# Mutating a nanobody against ribosomal protein eS19

The target is eS19, a protein of the small ribosomal subunit, from the archaeal group Candidatus Pacearchaeota. The site considered here spans several helices and neighbouring loops, mixing aromatic and aliphatic side chains with charged and polar ones.

Target sequence: MVKLSVVYDVESDKLVVALASEIQKIPELKMPEWAYFVKTSHGKERVPDNSEWWYFRAASILRQIYIKGKVGVGKLRTKYGTRKDRGHRPEKFVKASGKIIRTILQGFDKSGLTVLVKEKEFGRKLTKKGKEFIDSVANKLSREESLIKENN

Starting nanobody: QVQLQESGGGLVQAGGSLKLSCTASGLTSGFVAMGWFRQIARKKREFVASIMAVTGRTNYLDSVKGRFIISRDDAKNTLYLQMNSLKPEDTAVYYCAAQSYRYYRGDYNDFNYWGQGTQVTVSS

Structure prediction before any mutation:
Amino acid sequence: MVKLSVVYDVESDKLVVALASEIQKIPELKMPEWAYFVKTSHGKERVPDNSEWWYFRAASILRQIYIKGKVGVGKLRTKYGTRKDRGHRPEKFVKASGKIIRTILQGFDKSGLTVLVKEKEFGRKLTKKGKEFIDSVANKLSREESLIKENN
Amino acid sequence: QVQLQESGGGLVQAGGSLKLSCTASGLTSGFVAMGWFRQIARKKREFVASIMAVTGRTNYLDSVKGRFIISRDDAKNTLYLQMNSLKPEDTAVYYCAAQSYRYYRGDYNDFNYWGQGTQVTVSS
């Protein structure tokens, strides 16, 4: 039996932005002070110019856990990695910071949205609360789109 | 698929005010930032103001700080630019712009959706 979730019906970019707005409201998910001074995986000369990247990264991770069912730190580091320009040398793929990803996942655990599980390897799965959190945001987006169409 | 439409431009005397509006059609909740740019004749398009989707943080071109105010009305799906104390050098075509999450790489200066532009002319 296949049950269609509204999460798959809304555009991923819209869902990530909406989730980021809701995540920003949750105290356990606030950007930690040390993260303001950490360079991203985009290289040394690229520094985030505000804290919103933290919430977008958290929202993206939460959606990945929803879609994939269980996600570990290693696969997330690869997903959010980037190619590094090394001047004269060929570009090299660089994995994302594990500290940022682990901190975000720990925040999801503390807020009750995810739980650490071990099924062969460690990873996170959504709790009932976590699934309902994402579904609620997706349903709100879907309802707003319907209202916009009705009102012109 | 996403369309941005500016309005509210026109002719105004120096020292006057105008309020620009930008209505987004389609699904706008996917924007990480929205902003205003302007193009003075025969010059490159320049940044004027931006507002971030999650925090509401605003940024302004130094020459317009204190005179221009960017704001959003999420219920109406509309971006505004209140332009006060207008000067002849503010004469330009003003463009509404948005940055989608798809192109977000930690830099809010990479806008990828653009409106058609609205002319603002400030006479002395």
């Amino acid at each position: 039996m296949v049950k269609l979730s509204v999460v798959y019906d809304v555009e991923s970019d819209k869902l990530v932005v909406a989730l980021a707005s809701e995540i920003q409201k949750i105290p356990e998910l606030k950007m930690p002070e040390w993260a303001y001074f950490v360079k991203t995986s985009h290289g040394k000369e690229r520094v985030p110019d505000n804290s919103e990247w933290w919430y977008f990264r958290a929202a993206s991770i939460l959606r990945q856990i929803y879609i994939k069912g269980k996600v570990g730190v290693g696969k997330l580091r690869t997903k959010y990695g980037t190619r590094k320009d090394r001047g004269h040398r060929p570009e090299k793929f660089v994995k994302a910071s594990g500290k940022i990803i682990r901190t975000i996942l720990q925040g999801f655990d503390k807020s009750g949205l995810t739980v650490l599980v071990k099924e062969k390897e460690f990873g996170r799965k959504l709790t009932k609360k976590g699934k309902e959190f994402i579904d609620s945001v997706a349903n709100k987006l879907s309802r707003e789109e319907s209202l916009i169409k009705e009102n012109n | 698929q996403v369309q941005l439409q500016e309005s509210g431009g026109g002719l105004v005397q120096a020292g006057g005010s105008l309020k620009l509006s930008c209505t987004a059609s389609g699904l706008t909740s996917g924007f990480v930032a929205m902003g205003w740019f302007r193009q003075i004749a025969r010059k490159k398009r320049e940044f004027v103001a931006s507002i971030m989707a999650v925090t509401g943080r605003t940024n302004y071109l130094d020459s317009v700080k204190g005179r221009f105010i960017i704001s959003r009305d999420d219920a109406k799906n509309t971006l505004y630019l209140q332009m006060n104390s207008l000067k002849p050098e503010d004469t330009a075509v003003y463009y509404c712009a948005a940055q989608s999450y798809r192109y977000y790489r930690g830099d809010y200066n990479d806008f990828n959706y653009w409106g058609q532009g609205t002319q603002v002319t400030v006479s002395s």

All structures and changes in binding described here are computational predictions rather than experimental observations. Residues are numbered sequentially along each chain, without an antibody numbering scheme. Each design is made from the best so far, called the working design. At first this is the starting nanobody, which cannot be placed reliably on the target.

## Phe31→Tyr and Arg105→His

Phe31→Tyr in CDR1 and Arg105→His in CDR3 together score below the starting nanobody. One adds a hydroxyl, and the other replaces a long cation with a mostly neutral ring. Neither design has a dependable pose, so contacts cannot explain the decline. Both mutations are dropped.

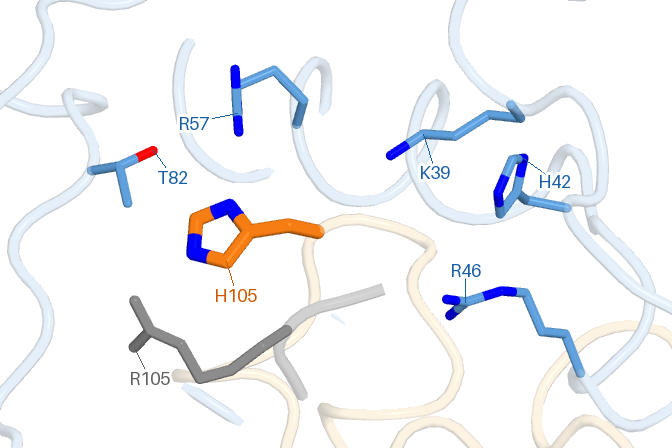
Arg105→His, with the old side chain in gray, the new one in orange and target residues, including Lys39, His42 and Arg46, in blue. Dashes in these pictures mark polar contacts in a single prediction; the text counts only contacts that most of the models share.

## Tyr101→Leu and Gly106→Leu

With Tyr101→Leu and Gly106→Leu, predicted binding is essentially unchanged. The leucines make CDR3 more aliphatic, but the nanobody's placement remains uncertain, and the starting sequence stays.

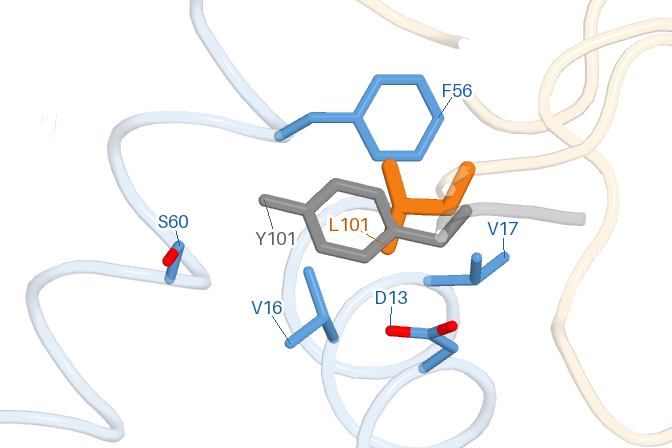
Tyr101→Leu with target residues Asp13, Val16, Val17 and Phe56.

## Met52→Gly

Met52→Gly in CDR2 is computed to be favorable. The nanobody now has a defined pose, in which Gly52 grazes target Glu52. Glycine offers little surface, so the benefit probably comes from removing an obstructive side chain or freeing the loop's backbone. This becomes the working design.

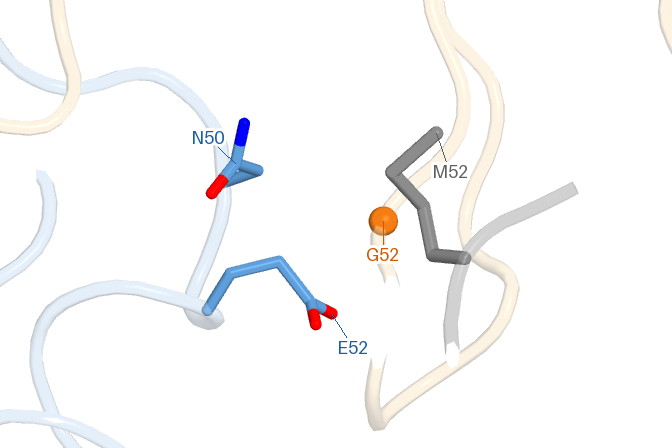
Met52→Gly with target residues Asn50 and Glu52.

## Tyr108→Phe

Tyr108→Phe in CDR3 scores about level with the working design. The tyrosine rests on target Trp53, while phenylalanine also reaches Glu52 and Phe56. Binder Phe111 gains contact with target Val47, but binder Ser29 loses its hydrogen bond to target Glu11. These changes may cancel, and the tyrosine stays.

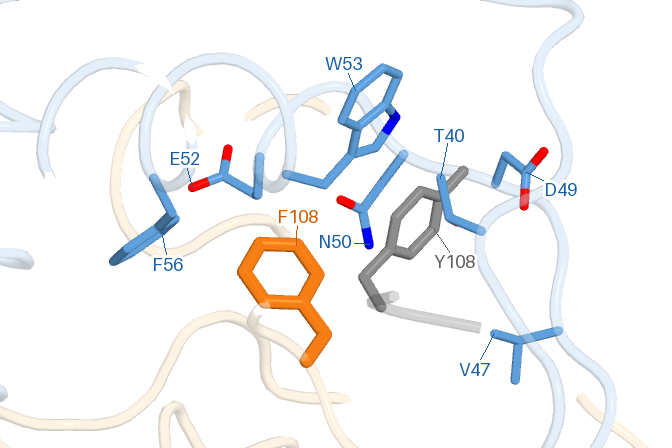
Tyr108→Phe with target residues including Glu52, Trp53 and Phe56.

## Gly106→Ala

Gly106→Ala leaves predicted binding about the same. This CDR3 position trades glancing contact with target Trp53 and Arg57 for equally faint contact with Val38. Binder Tyr104 replaces Tyr108 against target Trp53, and binder Arg105 loses its hydrogen bond to the backbone of target Lys79. The mutation is not kept.

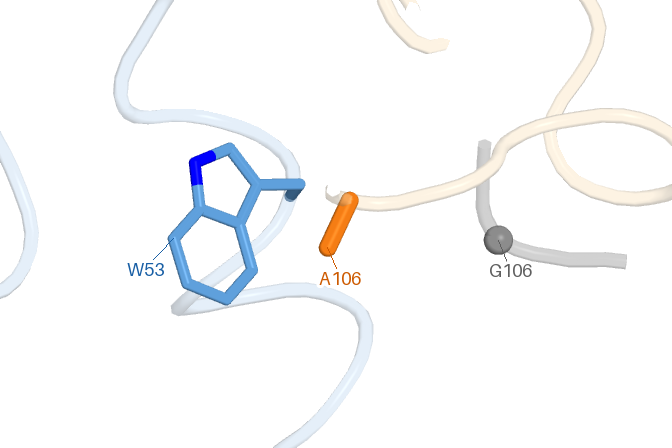
Gly106→Ala with target Trp53, the old binder overlaid on the new pose.

## Arg102→Ala and Asp107→Asn

The CDR3 pair Arg102→Ala and Asp107→Asn is computed to be roughly neutral. Alanine gives up the arginine's salt bridge to target Asp13 and hydrogen bond to Ser12, while position 107 has no lasting contact either way. The pose shifts, bringing binder Val54 against target Glu52 and binder Arg57 against target Asp49, which may compensate. Neither mutation is carried forward.

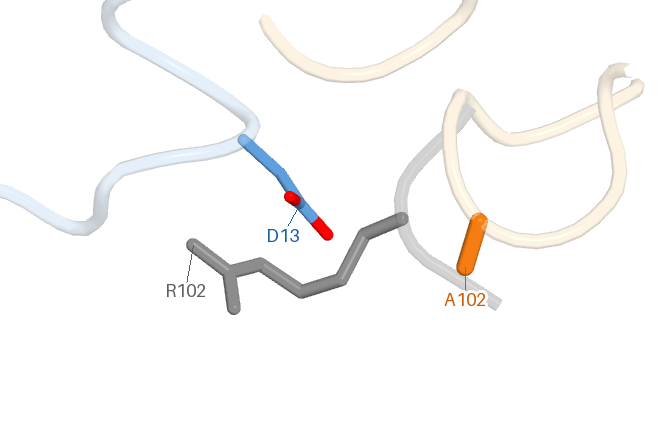
Arg102→Ala with target Asp13, the old binder overlaid on the new pose.

## Val54→His and Gly106→Asp

Combining Val54→His in CDR2 with Gly106→Asp in CDR3 greatly reduces predicted binding. In the working design, Val54 nestles against target Ala20, Gln24 and Phe56, and its backbone hydrogen-bonds to Glu52. The mutant has no reliable placement. A larger, polar ring may fit poorly there, though the new charge at 106 could also be responsible. Both are discarded.

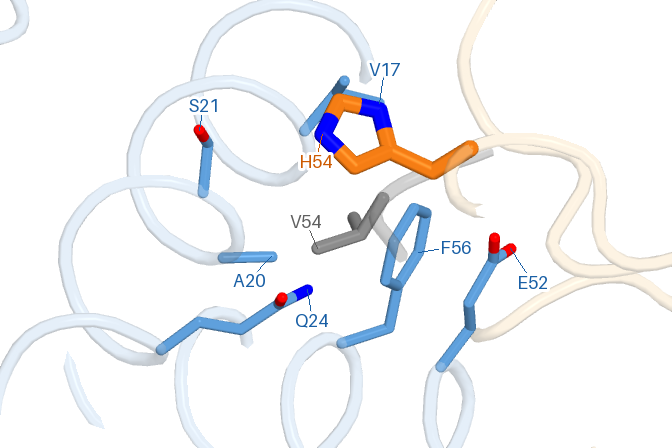
Val54→His with target residues including Ala20, Gln24, Glu52 and Phe56.

## Asn109→Tyr

The modelled interaction gets much stronger with Asn109→Tyr in CDR3. Asparagine only skims target Val47 and Pro48, whereas tyrosine lies against Val47 and Asp49 and forms a main-chain hydrogen bond with the Val47 backbone.

The pose also shifts. Binder Val54 meets target Tyr55, binder Thr55 hydrogen-bonds to target Ser51, and binder Asn59 bonds to the backbone of target Pro48, while the bonds to target Glu11 and Lys79 disappear. The broad ring plausibly anchors CDR3 on the target loop and helps CDR2 settle alongside. Tyr109 joins the working design.

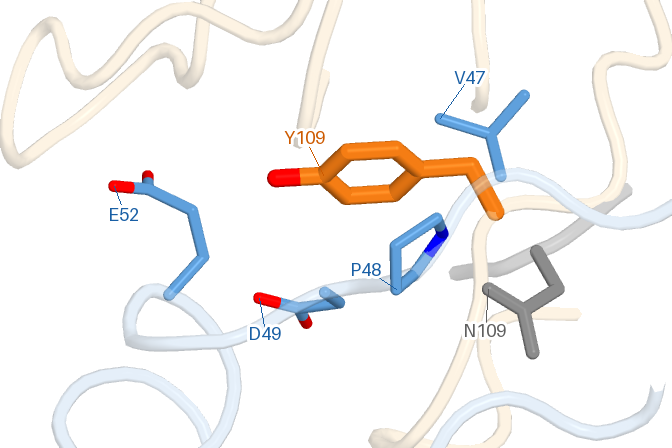
Asn109→Tyr with target Val47, Pro48, Asp49 and Glu52, the old binder overlaid on the new pose.

## Gly30→Thr and Ala53→Ile

The design carrying Gly30→Thr in CDR1 and Ala53→Ile in CDR2 scores above the working design. Where glycine brushes target Lys14 and Val17, threonine sits against Asp13 and Lys14. Position 53 keeps its backbone hydrogen bond to target Glu52, and binder Tyr109 gains one to target Asp49. Added surface or stiffening by these β-branched residues may help, but their contributions cannot be separated. Both are kept.

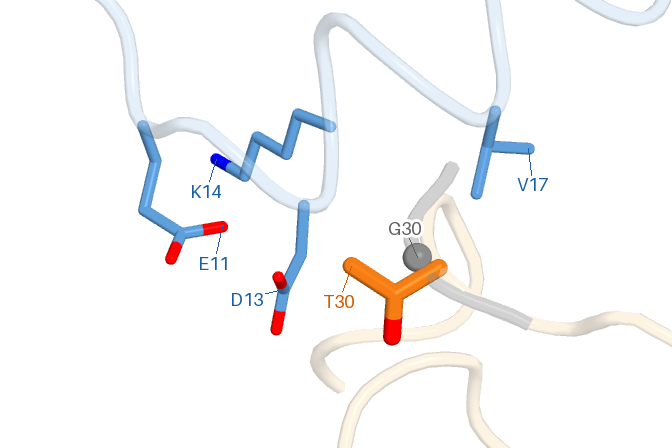
Gly30→Thr with target residues Glu11, Asp13, Lys14 and Val17.

## Asp107→Arg

Asp107→Arg is computed to be highly unfavorable. In the current pose, this CDR3 aspartate touches target Lys39, but arginine finds no stable partner. CDR2 suffers too, losing the hydrogen bonds from Ile53 to target Glu52 and from Thr55 to target Ser51. A long, positive side chain near a lysine may unsettle the wider interface. Aspartate stays.

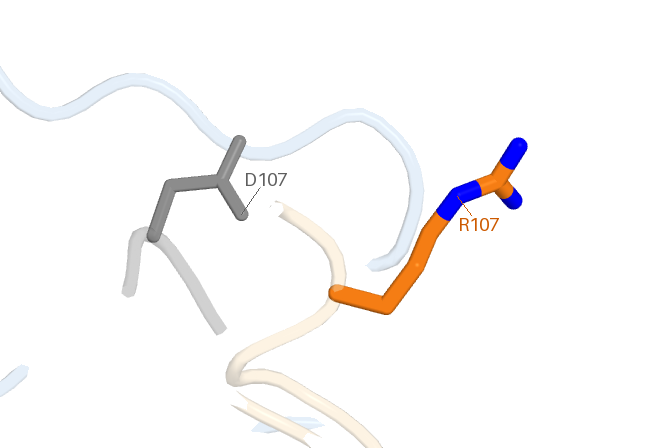
Asp107→Arg, the old binder overlaid on the new pose, with no target residue near enough to draw.

## Thr55→Trp

Predicted binding is sharply reduced by Thr55→Trp in CDR2. Threonine hydrogen-bonds to target Ser51 and Glu52. Tryptophan loses those bonds and spreads across target Ala20, Ser21, Gln24, Glu52, Tyr55 and Phe56, while binder Val54 loses contact with Ala20 and Gln24. The indole appears to crowd out its neighbour while sacrificing a close polar fit, and it is rejected.

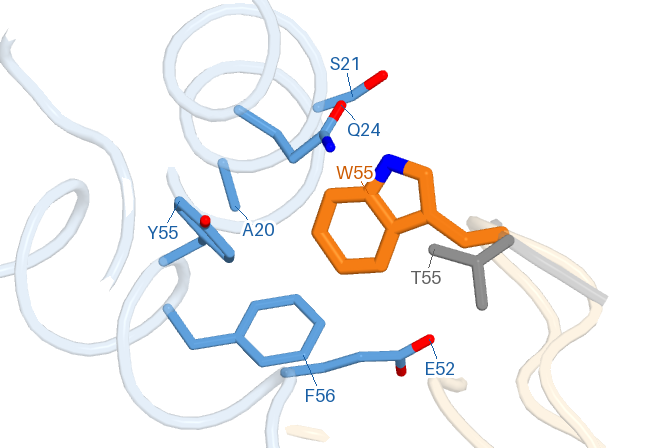
Thr55→Trp with target residues including Ala20, Gln24 and Glu52, the old binder overlaid on the new pose.

## Val32→Leu and Arg105→Phe

With Val32→Leu in CDR1 and Arg105→Phe in CDR3, the modelled interaction gets much weaker. Position 32 still touches target Phe56, and position 105 moves from the edge of target Thr82 onto Lys84 and Arg89. As the pose shifts, binder Asn59 and Tyr104 lose their hydrogen bonds to target Pro48 and Asp49, respectively. Either mutation might draw the nanobody out of alignment, and neither is kept.

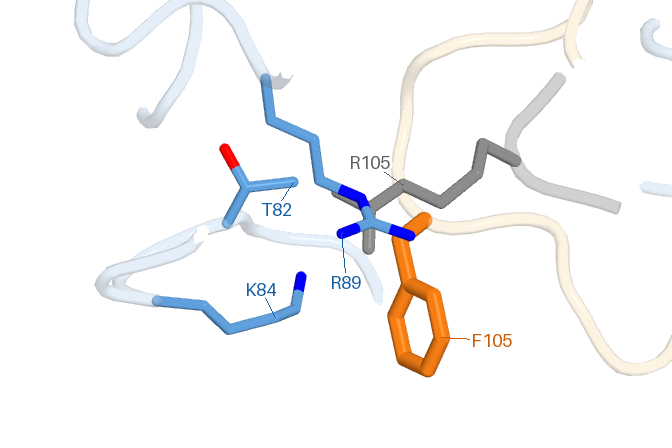
Arg105→Phe with target residues Thr82, Lys84 and Arg89.

## Asn59→Leu

Asn59→Leu in CDR2 scores below the working design. Asparagine hydrogen-bonds to target Asn50 and the Pro48 backbone. Leucine is similar in size but has no polar side-chain atoms, and its contact with target Val47 seems insufficient to replace those bonds. Asparagine remains.

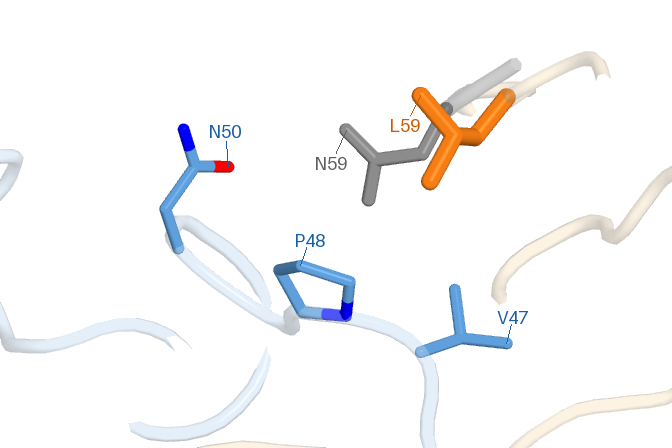
Asn59→Leu with target residues Val47, Pro48 and Asn50.

## Val32→Lys and Tyr104→Leu

Val32→Lys in CDR1 and Tyr104→Leu in CDR3 are together computed to be very unfavorable. Tyr104 lies against target Asp49, Trp53 and Phe56, hydrogen-bonding to Asp49 and the Trp53 backbone, and leucine retains none of this. Lys32 keeps contact with target Phe56 and adds Glu52, but the pose moves and binder Thr55 leaves target Ser51. Losing the tyrosine is a plausible cause, although both designs that enlarge Val32 fare poorly. The pair is dropped.

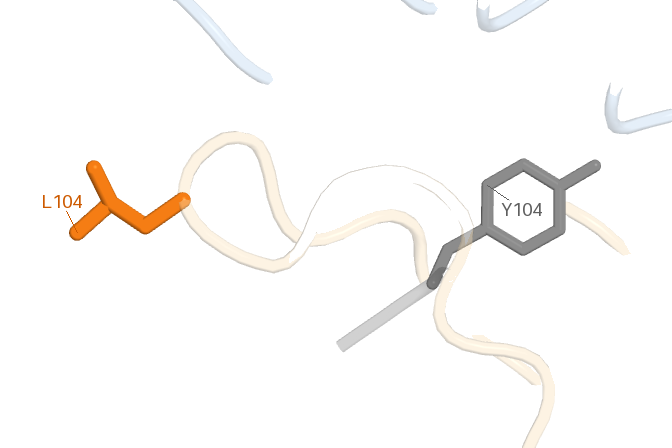
Tyr104→Leu, the old binder overlaid on the new pose, with no target residue near enough to draw.

## Ser29→Ala

Predicted binding is practically unchanged by Ser29→Ala in CDR1. By now the serine only brushes target Lys14 and Val17, so its hydroxyl seems dispensable. Alanine rests on Lys14 without clear benefit and is not adopted.

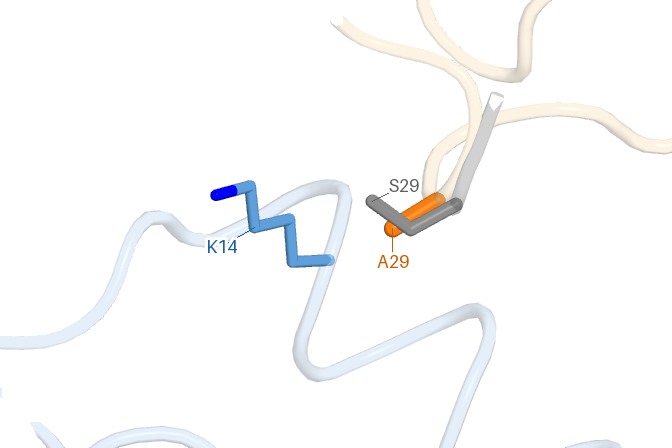
Ser29→Ala with target Lys14.

## Thr30→Ile and Arg57→Gly

Thr30→Ile in CDR1 with Arg57→Gly in CDR2 scores on a par with the working design. Isoleucine preserves the contacts with target Asp13 and Lys14. Glycine forfeits the arginine's hydrogen bond to target Tyr36 and its contact with Ser51, suggesting that these matter little or that isoleucine offsets their loss. The working design stands.

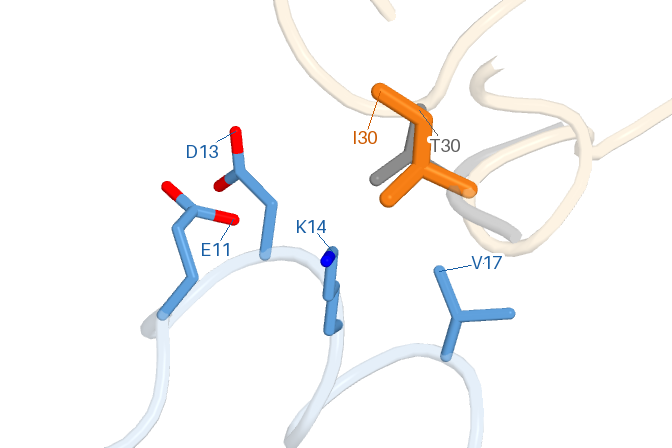
Thr30→Ile with target residues Glu11, Asp13, Lys14 and Val17.

## Arg57→Trp and Asp107→Gln

Arg57→Trp in CDR2 plus Asp107→Gln in CDR3 makes the modelled interaction far weaker. Tryptophan touches target Tyr36 without hydrogen-bonding to it, and glutamine loses contact with target Lys39. Binder Tyr109 also loses its hydrogen bonds to target Val47 and Asp49, as does binder Ile53 to target Glu52. The result echoes Asp107→Arg, hinting that the negative charge matters in this pose, but tryptophan's bulk may contribute. Both are discarded.

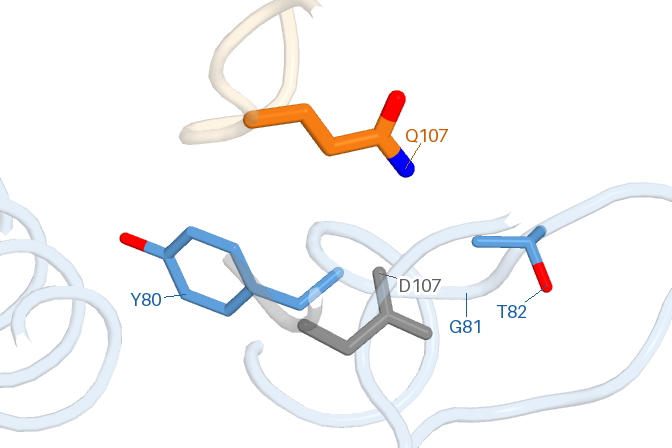
Asp107→Gln with target Tyr80, Gly81 and Thr82, the old binder overlaid on the new pose.

## The final design and what the target favors

The best design carries Gly30→Thr, Met52→Gly, Ala53→Ile and Asn109→Tyr. It scores far above the starting nanobody, and its interface is predicted with confidence.

Final nanobody: QVQLQESGGGLVQAGGSLKLSCTASGLTSTFVAMGWFRQIARKKREFVASIGIVTGRTNYLDSVKGRFIISRDDAKNTLYLQMNSLKPEDTAVYYCAAQSYRYYRGDYYDFNYWGQGTQVTVSS

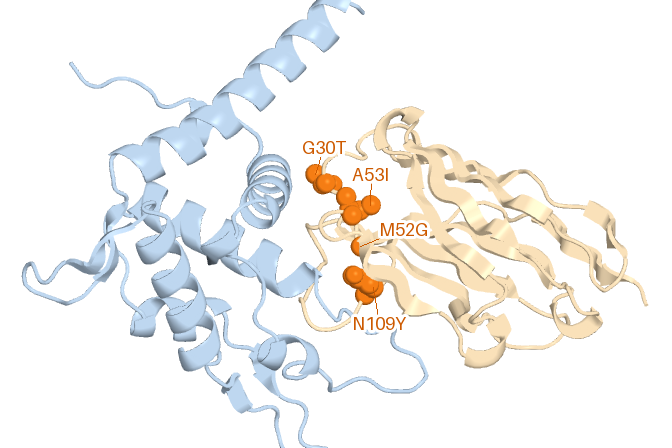
The final complex, with the target in pale blue, the binder in pale orange and side chains that differ from the start as orange spheres.

The predictions favor a binder that grips the target from Val47 to Phe56 with both CDR2 and CDR3. In CDR2, that means glycine at 52, a compact hydrophobic residue at 54, and backbone hydrogen bonds to target Glu52. Small polar side chains, Thr55 and Asn59, supply further hydrogen bonds along the target loop.

In CDR3, the predictions favor tyrosine at 109, against target Val47 and Asp49, and probably at 104, against target Trp53 and Phe56. Each combines an aromatic surface with hydrogen bonding. Once this pose is established, aspartate at 107 appears to suit target Lys39. In CDR1, threonine or isoleucine at 30 covers target Asp13 and Lys14, and valine is the safest choice at 32, though alternatives appear only in paired mutations.

The changes to avoid, on these predictions, are bulk at binder position 55, a positive charge at 107 and a nonpolar residue at 59, with more tentative warnings against histidine at 54 and tryptophan at 57. Added hydrophobic contact tends to be unfavorable here when it costs the hydrogen bonds at the centre of the interface.